Nanobody substitutions against a TIL domain-containing protein

The target is a TIL domain-containing protein from Panagrolaimus.

Target sequence, possibly one domain of the protein: MKQLYIATVFLMLVFAAFSDAKCPSNEHLVTRLCCNKSCEVANLPKNKRCKWPCAKVAPQCHCNRTFFRHKNGNCVPKAQC

Starting nanobody, numbered sequentially along the chain: QVQLQESGGGLVQAGGSLRLSCAASGRTSSIFRIGWFRKAPGKEREFVAAITGSDGTIYYADSVKGRFAFSRDNAKNTVYLQMNSLKPEDTAVYYCVANVVVRIREGSYSFYDYWGQGTQVTVSS

Here is the predicted structure of the unmutated complex.
Amino acid sequence: MKQLYIATVFLMLVFAAFSDAKCPSNEHLVTRLCCNKSCEVANLPKNKRCKWPCAKVAPQCHCNRTFFRHKNGNCVPKAQC
Amino acid sequence: QVQLQESGGGLVQAGGSLRLSCAASGRTSSIFRIGWFRKAPGKEREFVAAITGSDGTIYYADSVKGRFAFSRDNAKNTVYLQMNSLKPEDTAVYYCVANVVVRIREGSYSFYDYWGQGTQVTVSS
Repeated sequence: MKQLYIATVFLMLVFAAFSDAKCPSNEHLVTRLCCNKSCEVANLPKNKRCKWPCAKVAPQCHCNRTFFRHKNGNCVPKAQC
Repeated sequence: QVQLQESGGGLVQAGGSLRLSCAASGRTSSIFRIGWFRKAPGKEREFVAAITGSDGTIYYADSVKGRFAFSRDNAKNTVYLQMNSLKPEDTAVYYCVANVVVRIREGSYSFYDYWGQGTQVTVSS
């Protein structure tokens, strides 16, 4: 049973299953996730940034253009990373 | 806190086959998607194949469709890449990569890539 649940969670929408009604400031709702925009990747040169194919997700908040997700949970400008 | 252990690389003649394995451990419940990237000399890293957790869809790069097959063993937290009809152009270091989701705070998520050490695949003509 736990092995089946691990496999299910491995495939499941653990962090994408719950819909949010509204997004915080500097964020917008998306239903496709291509690449994340954390501060960790904000300084990477363009050719080394994310190359994951886009995937369907349950509606979730994603940082607006030019904003990056800080460790504190806020989407901030690159300079504040 | 995800660890990835790759195996199965090696030297093979063109037209041959290899099977790569990647065993995931640690906080595997945080893996949103897991798959394979490769880096050949003189080229940028490129996506090869992956499975997403949202709907279990398996994705392939166009260059490997029909030749490579992605699979998983859920009981072992392991994914595989069966590589058939290998060409010299497939020569690369193959990396297992997990895209891990972290909840920073309520309503806010971030995604990080964890990379294995890589396994060399060499296809001789």

Every structure and every effect on binding described here is a computed prediction, and none is measured.

Carrying G107Y in CDR3, the binder is predicted to bind better than the starting design. Gly107 only grazes the target's Cys61, whereas Tyr107 forms a backbone-to-backbone hydrogen bond with it and rests against the target's Lys22. The hydrogen bond needs no particular side chain, so tyrosine may help partly by restricting a flexible loop. The pose also shifts: the binder's Glu44 gains a salt bridge to the target's Lys48, and its Phe32 leaves the target's Leu33. This design becomes the current lead.

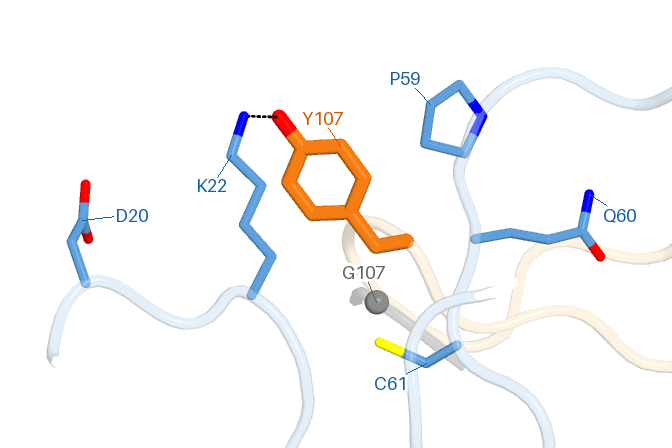
G107Y near the target's Lys22 and Cys61, with the old side chain gray, the new one orange and the target's residues blue. Each close-up shows one of several predicted models, with close polar atoms joined by dashes; a bond that most other predictions lack is treated as absent in the text.

Y109A, also in CDR3, is likely a large setback. In the current lead, Tyr109 lies against the target's Gln60, and with alanine there the binder cannot be placed reliably. A methyl group covers far less surface than an aromatic ring, which may leave the loop without support. Tyr109 stays.

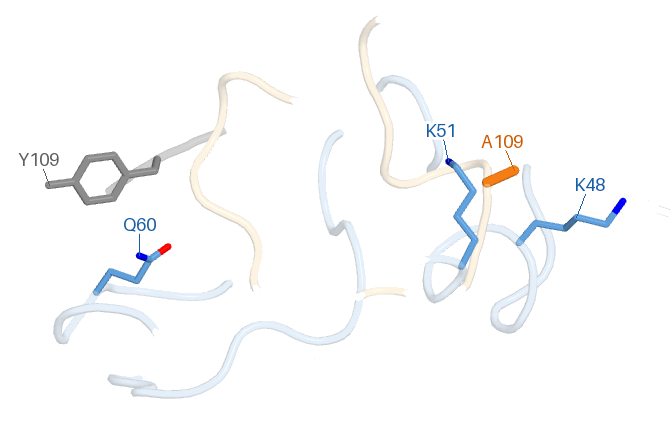
Y109A laid onto the earlier design's pose, with the target's Lys48, Lys51 and Gln60.

For the R105E variant, binding to the target probably deteriorates sharply. Arg105, in CDR3, forms a salt bridge with the target's Glu27 and a hydrogen bond to the backbone of Gly73, although it also sits near the positive Arg69. The variant has no dependable pose to inspect. Glutamate would presumably repel Glu27, and it cannot donate the hydrogen bond. The substitution is dropped.

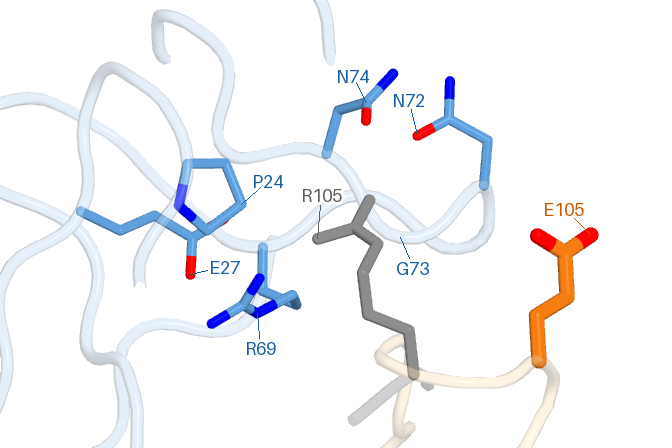
R105E laid onto the earlier design's pose, near the target's Glu27, Arg69 and Gly73.

With T52V the binder is modified in CDR2, and its predicted affinity holds about steady. Threonine and valine have nearly the same shape, and each only brushes the target's Ala55. Exchanging a hydroxyl for a methyl seems to matter little at so light a contact. The current lead keeps Thr52.

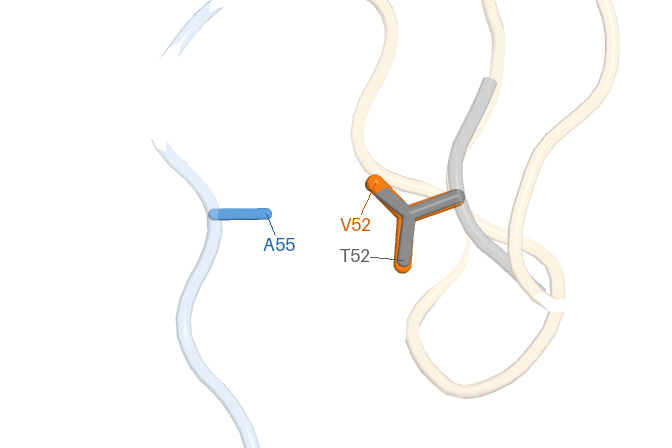
T52V beside the target's Ala55.

The R33K variant's modelled grip on the target is looser than before. Arg33, in CDR1, leans on the target's Trp52 and donates a hydrogen bond to the backbone of Pro53. Lysine keeps both contacts and adds bonds to the backbones of the target's Leu33 and Cys34. Elsewhere, the binder's Glu44 switches from Lys48 to Lys51, and its Thr52 and Phe111 gain contact with Ala55 and Asn36. These contacts do not explain the decline, though arginine's flat guanidinium group may suit the tryptophan better than an amine does. Arg33 is retained.

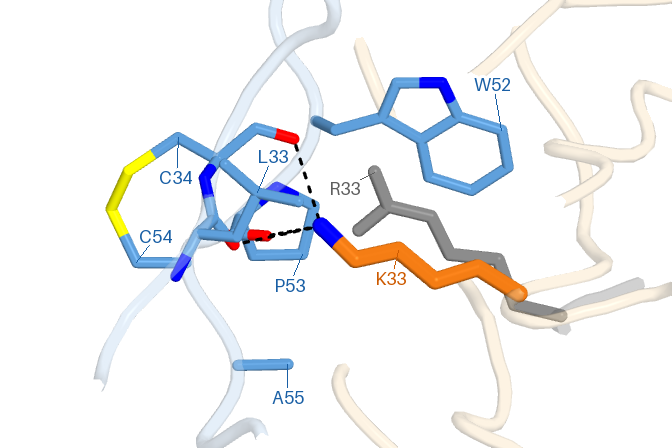
R33K among the target's Leu33, Cys34, Trp52 and Pro53.

Judged against the current lead, N99L and S110N together confer improved predicted binding. Both are in CDR3. Leu99 meets the target's Trp52 as Asn99 does, but offers the ring a wholly nonpolar side chain. Asn110 settles against the target's Arg69, which Ser110 hardly reaches. The binder's Tyr109 gains a backbone hydrogen bond to Arg69 and its Arg33 presses on Pro53, while the Phe32 contact with Ala55 and the Glu44 bridge to Lys48 disappear. Neither substitution can be credited alone, and both enter the current lead.

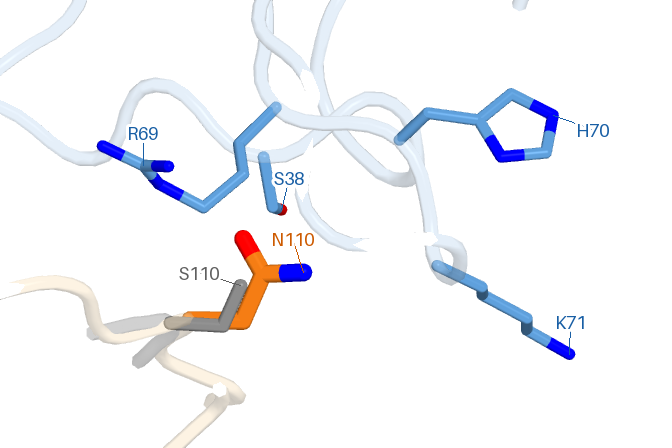
S110N near the target's Ser38, Arg69 and His70.

Carrying R105S, the binder is expected to bind worse than the current lead. Serine makes no lasting contact, giving up arginine's links to the target's Glu27 and Gly73. The binder's Tyr109 also loses its bond to Arg69, although Glu44 regains Lys48. Since neutral serine falls short as well as glutamate, the reach and positive charge of arginine appear to outweigh any repulsion from Arg69. Arg105 stays.

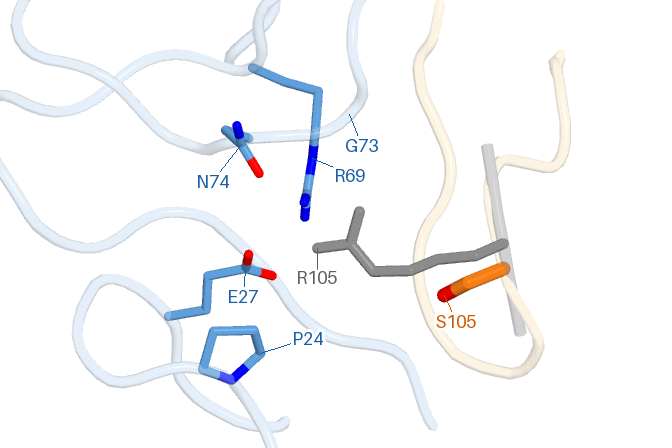
R105S near the target's Glu27, Arg69 and Gly73.

I104V, in CDR3, is likely an improvement. Valine is one carbon smaller than isoleucine and touches the same target residues, Arg69 and Gly73. The gains appear farther along the loop, where Ser108 now hydrogen-bonds to the target's Arg69 and Asn110 to its Ser38. Slightly less bulk may let these polar neighbors seat themselves better. Val104 joins the current lead.

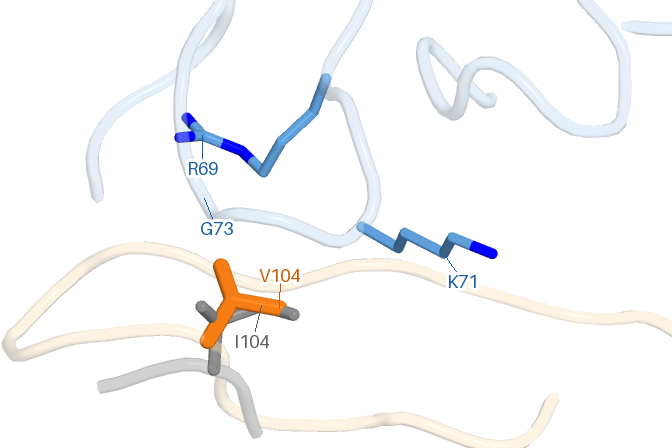
I104V beside the target's Arg69, Lys71 and Gly73.

For the variant with V104G and Y109N, binding probably deteriorates a great deal. Gly104 has no side chain to hold against the target's Arg69 and Gly73. Asn109 only skims Gln60 and Arg69, where tyrosine provides close contact and a backbone hydrogen bond. The bonds from the binder's Ser108 and Asn110 vanish too. The loop seems to lose support at two points, but the blame cannot be divided, and neither substitution is kept.

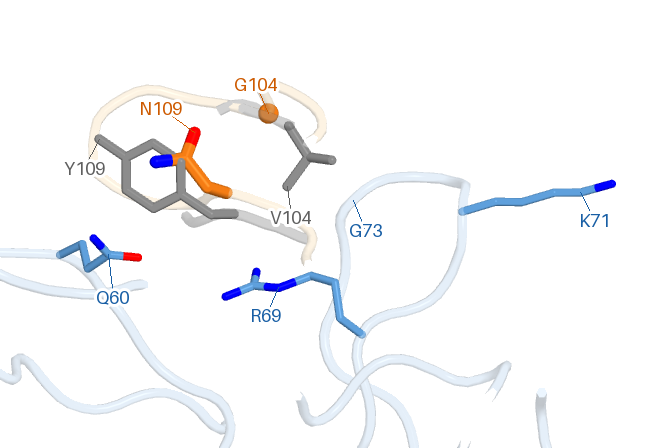
Y109N and V104G with the target's Gln60, Arg69 and Gly73.

When the binder is modified through L99I, its computed affinity falls steeply. Isoleucine still contacts the target's Trp52, but the binder's Asp113 loses its hydrogen bond to that residue. Leucine and isoleucine are isomers, so shape is the likely issue: branching next to the backbone may disturb the fit around the tryptophan. Leu99 remains.

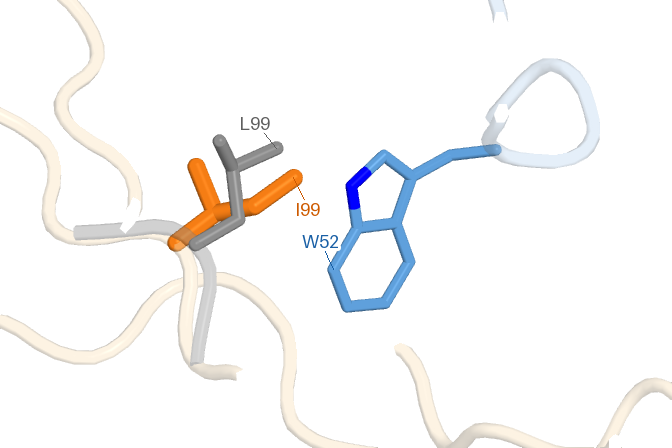
L99I against the target's Trp52.

The A98R variant's grip is predicted to be much looser than before. Ala98, near the start of CDR3, has only marginal contact with the target's Trp52, and the arginine variant yields no trustworthy pose. So small a contact does not account for the result. A long, charged side chain may instead disrupt the base of the binder's own loop. Ala98 is kept.

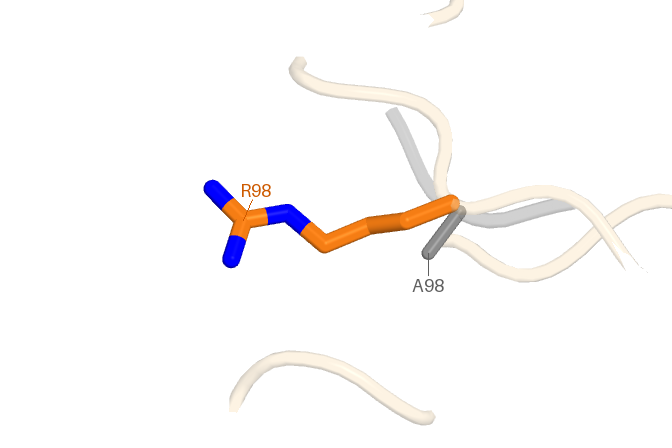
A98R laid onto the earlier design's pose, with no target residue close enough to be drawn.

Judged against the current lead, D55S confers no appreciable change in predicted binding. Asp55, in CDR2, just reaches the target's Lys56, and serine makes no consistent contact. Opposite charges lying near each other need not form a useful salt bridge, and this pair seems to contribute little. The current lead is unchanged.

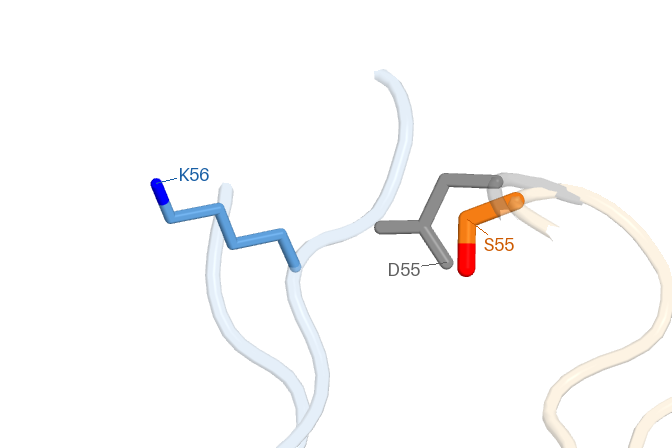
D55S near the target's Lys56.

Carrying L99R, the binder is predicted to bind far worse than the current lead. Arginine still lies against the target's Trp52, but the binder's Phe32 parts from Leu33, and Ser108 and Asn110 lose their hydrogen bonds to Arg69 and Ser38. Its length and charge probably unsettle the surrounding interface. All four residues seen at position 99 touch Trp52, so contact alone says little about fit. Leucine stays.

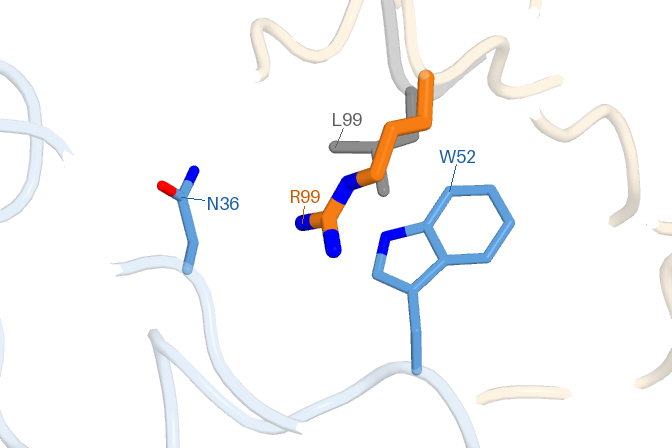
L99R with the target's Asn36 and Trp52.

Y109W is likely a setback. Tryptophan preserves the contact with the target's Gln60, but the backbone hydrogen bond from position 109 to Arg69 is lost, perhaps because the larger ring displaces the main chain. The decline is milder than the earlier one with alanine, which suggests that an aromatic ring helps here and that tyrosine's size is the better match. Tyr109 is retained.

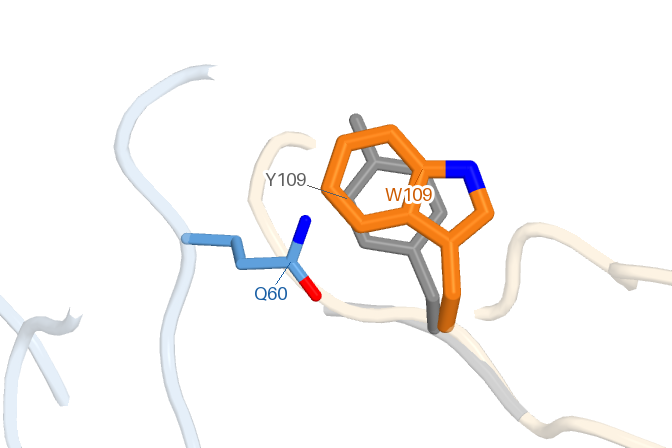
Y109W beside the target's Gln60.

For the variant combining Y107W and S108F, binding probably deteriorates severely. In the current lead, Tyr107 touches the target's Ala21 and pairs its backbone with Cys61, while Ser108 nestles against Arg69 and hydrogen-bonds to it. With both enlarged, no convincing complex emerges. Crowding is a plausible cause, though either ring could be responsible. Both substitutions are discarded.

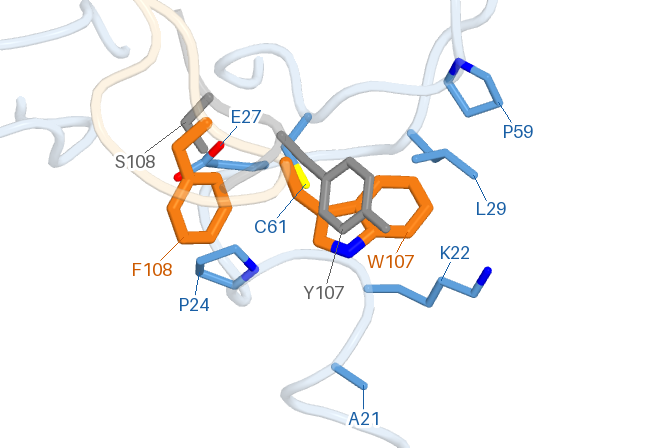
Y107W and S108F laid onto the earlier design's pose, near the target's Ala21, Lys22 and Cys61.

When N110S and Y112E modify CDR3, the binder's modelled affinity falls heavily. Ser110 lacks asparagine's hydrogen bond to the target's Ser38 and keeps only a faint contact with Arg69. Tyr112 rests on the target's Glu40, so glutamate there brings two negative charges together. The binder's Phe111, between the two sites, loses its backbone bonds to Asn36 and Ser38, and Ser108 loses its bond to Arg69. Shorter reach and repulsion may both contribute. Neither substitution is carried forward.

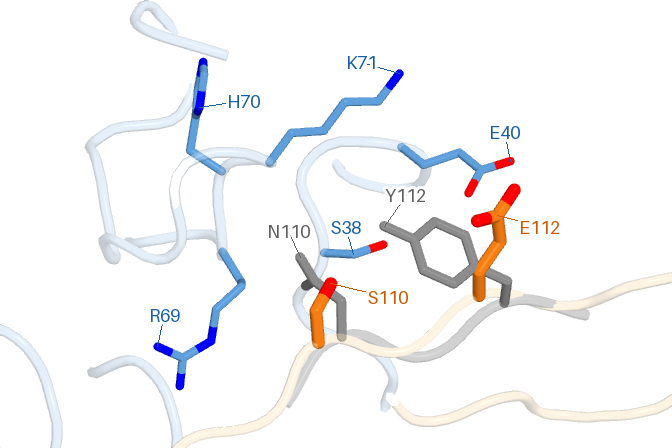
N110S and Y112E with the target's Ser38, Glu40 and Arg69.

With S108G and F111Y, both in CDR3, the predicted grip is tighter than before. Gly108 gives up serine's hydrogen bond and most of its contact with the target's Arg69. Tyr111 keeps phenylalanine's contact with Leu33 and its backbone bonds to Asn36 and Ser38, and adds a hydrogen bond to Gln60, presumably through the new hydroxyl. The binder's Asn110 also gains a bond to the backbone of Arg69. Glycine may help the loop adjust or may simply be tolerated, since the two effects are not separated. The pair enters the current lead.

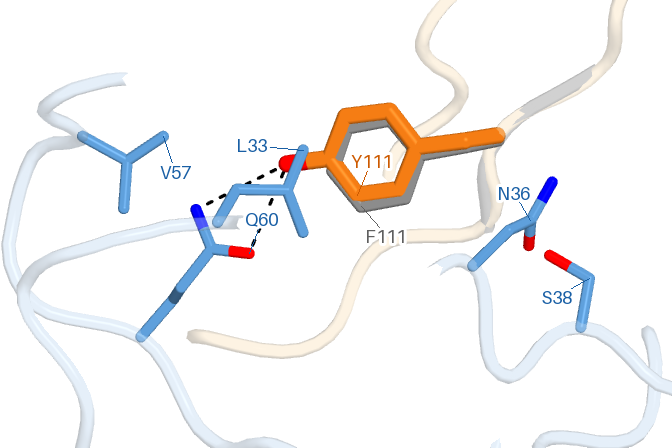
F111Y among the target's Leu33, Asn36, Ser38 and Gln60.

Judged against the current lead, R33F leaves expected binding about the same. Phenylalanine keeps arginine's contacts with the target's Trp52 and Pro53 and adds Ala55, but cannot hydrogen-bond to the Pro53 backbone. The binder's Trp115 also loses touch with Lys51. Since uncharged phenylalanine holds level where lysine falls behind, a flat side chain seems to matter more here than a positive one. Arg33 stays.

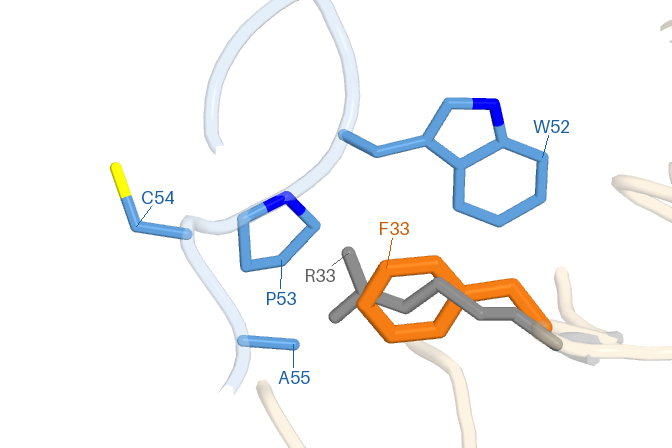
R33F against the target's Trp52, Pro53 and Ala55.

The best design overall carries N99L, I104V, G107Y, S108G, S110N and F111Y, all in CDR3. It is predicted to bind far better than the starting nanobody, and its interface is modelled with confidence.

Final sequence: QVQLQESGGGLVQAGGSLRLSCAASGRTSSIFRIGWFRKAPGKEREFVAAITGSDGTIYYADSVKGRFAFSRDNAKNTVYLQMNSLKPEDTAVYYCVALVVVRVREYGYNYYDYWGQGTQVTVSS

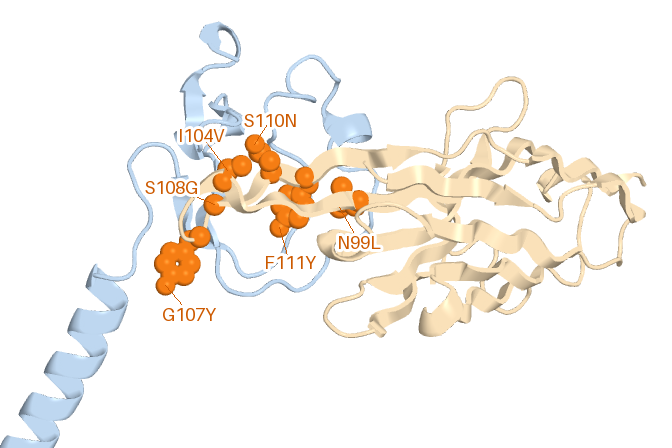
The whole final complex, with the target pale blue, the binder pale orange and the side chains that differ from the start as orange spheres.

The predictions favor a binder that encloses the target's Trp52 and Pro53 in largely nonpolar surface. The binder's Phe37, Phe47, Ala50, Tyr59, Val97 and Leu99 supply it, while Asp113 hydrogen-bonds to Trp52 and forms a salt bridge with Lys51. Position 99 prefers leucine to isoleucine or arginine, and position 33 suits a flat side chain, either arginine or phenylalanine. CDR2 positions 52 and 55 seem indifferent to the mild changes tried.

Along the rest of CDR3, the predictions favor a modest hydrophobic residue, valine, at 104 and arginine at 105, both near the target's Arg69 and Gly73. They favor tyrosine at 107, where the backbone pairs with Cys61, and at 109, against Gln60. The best combination also has a small residue at 108, asparagine at 110 bonding to Ser38 and the backbones of Arg69 and His70, and tyrosine at 111 linking Leu33, Asn36, Ser38 and Gln60. The predictions count against arginine at 98, a small side chain or tryptophan at 109, and serine or glutamate at 105. On the evidence of paired substitutions only, they also discourage glycine at 104, added bulk at 107 and 108, and an acid at 112 facing the target's Glu40.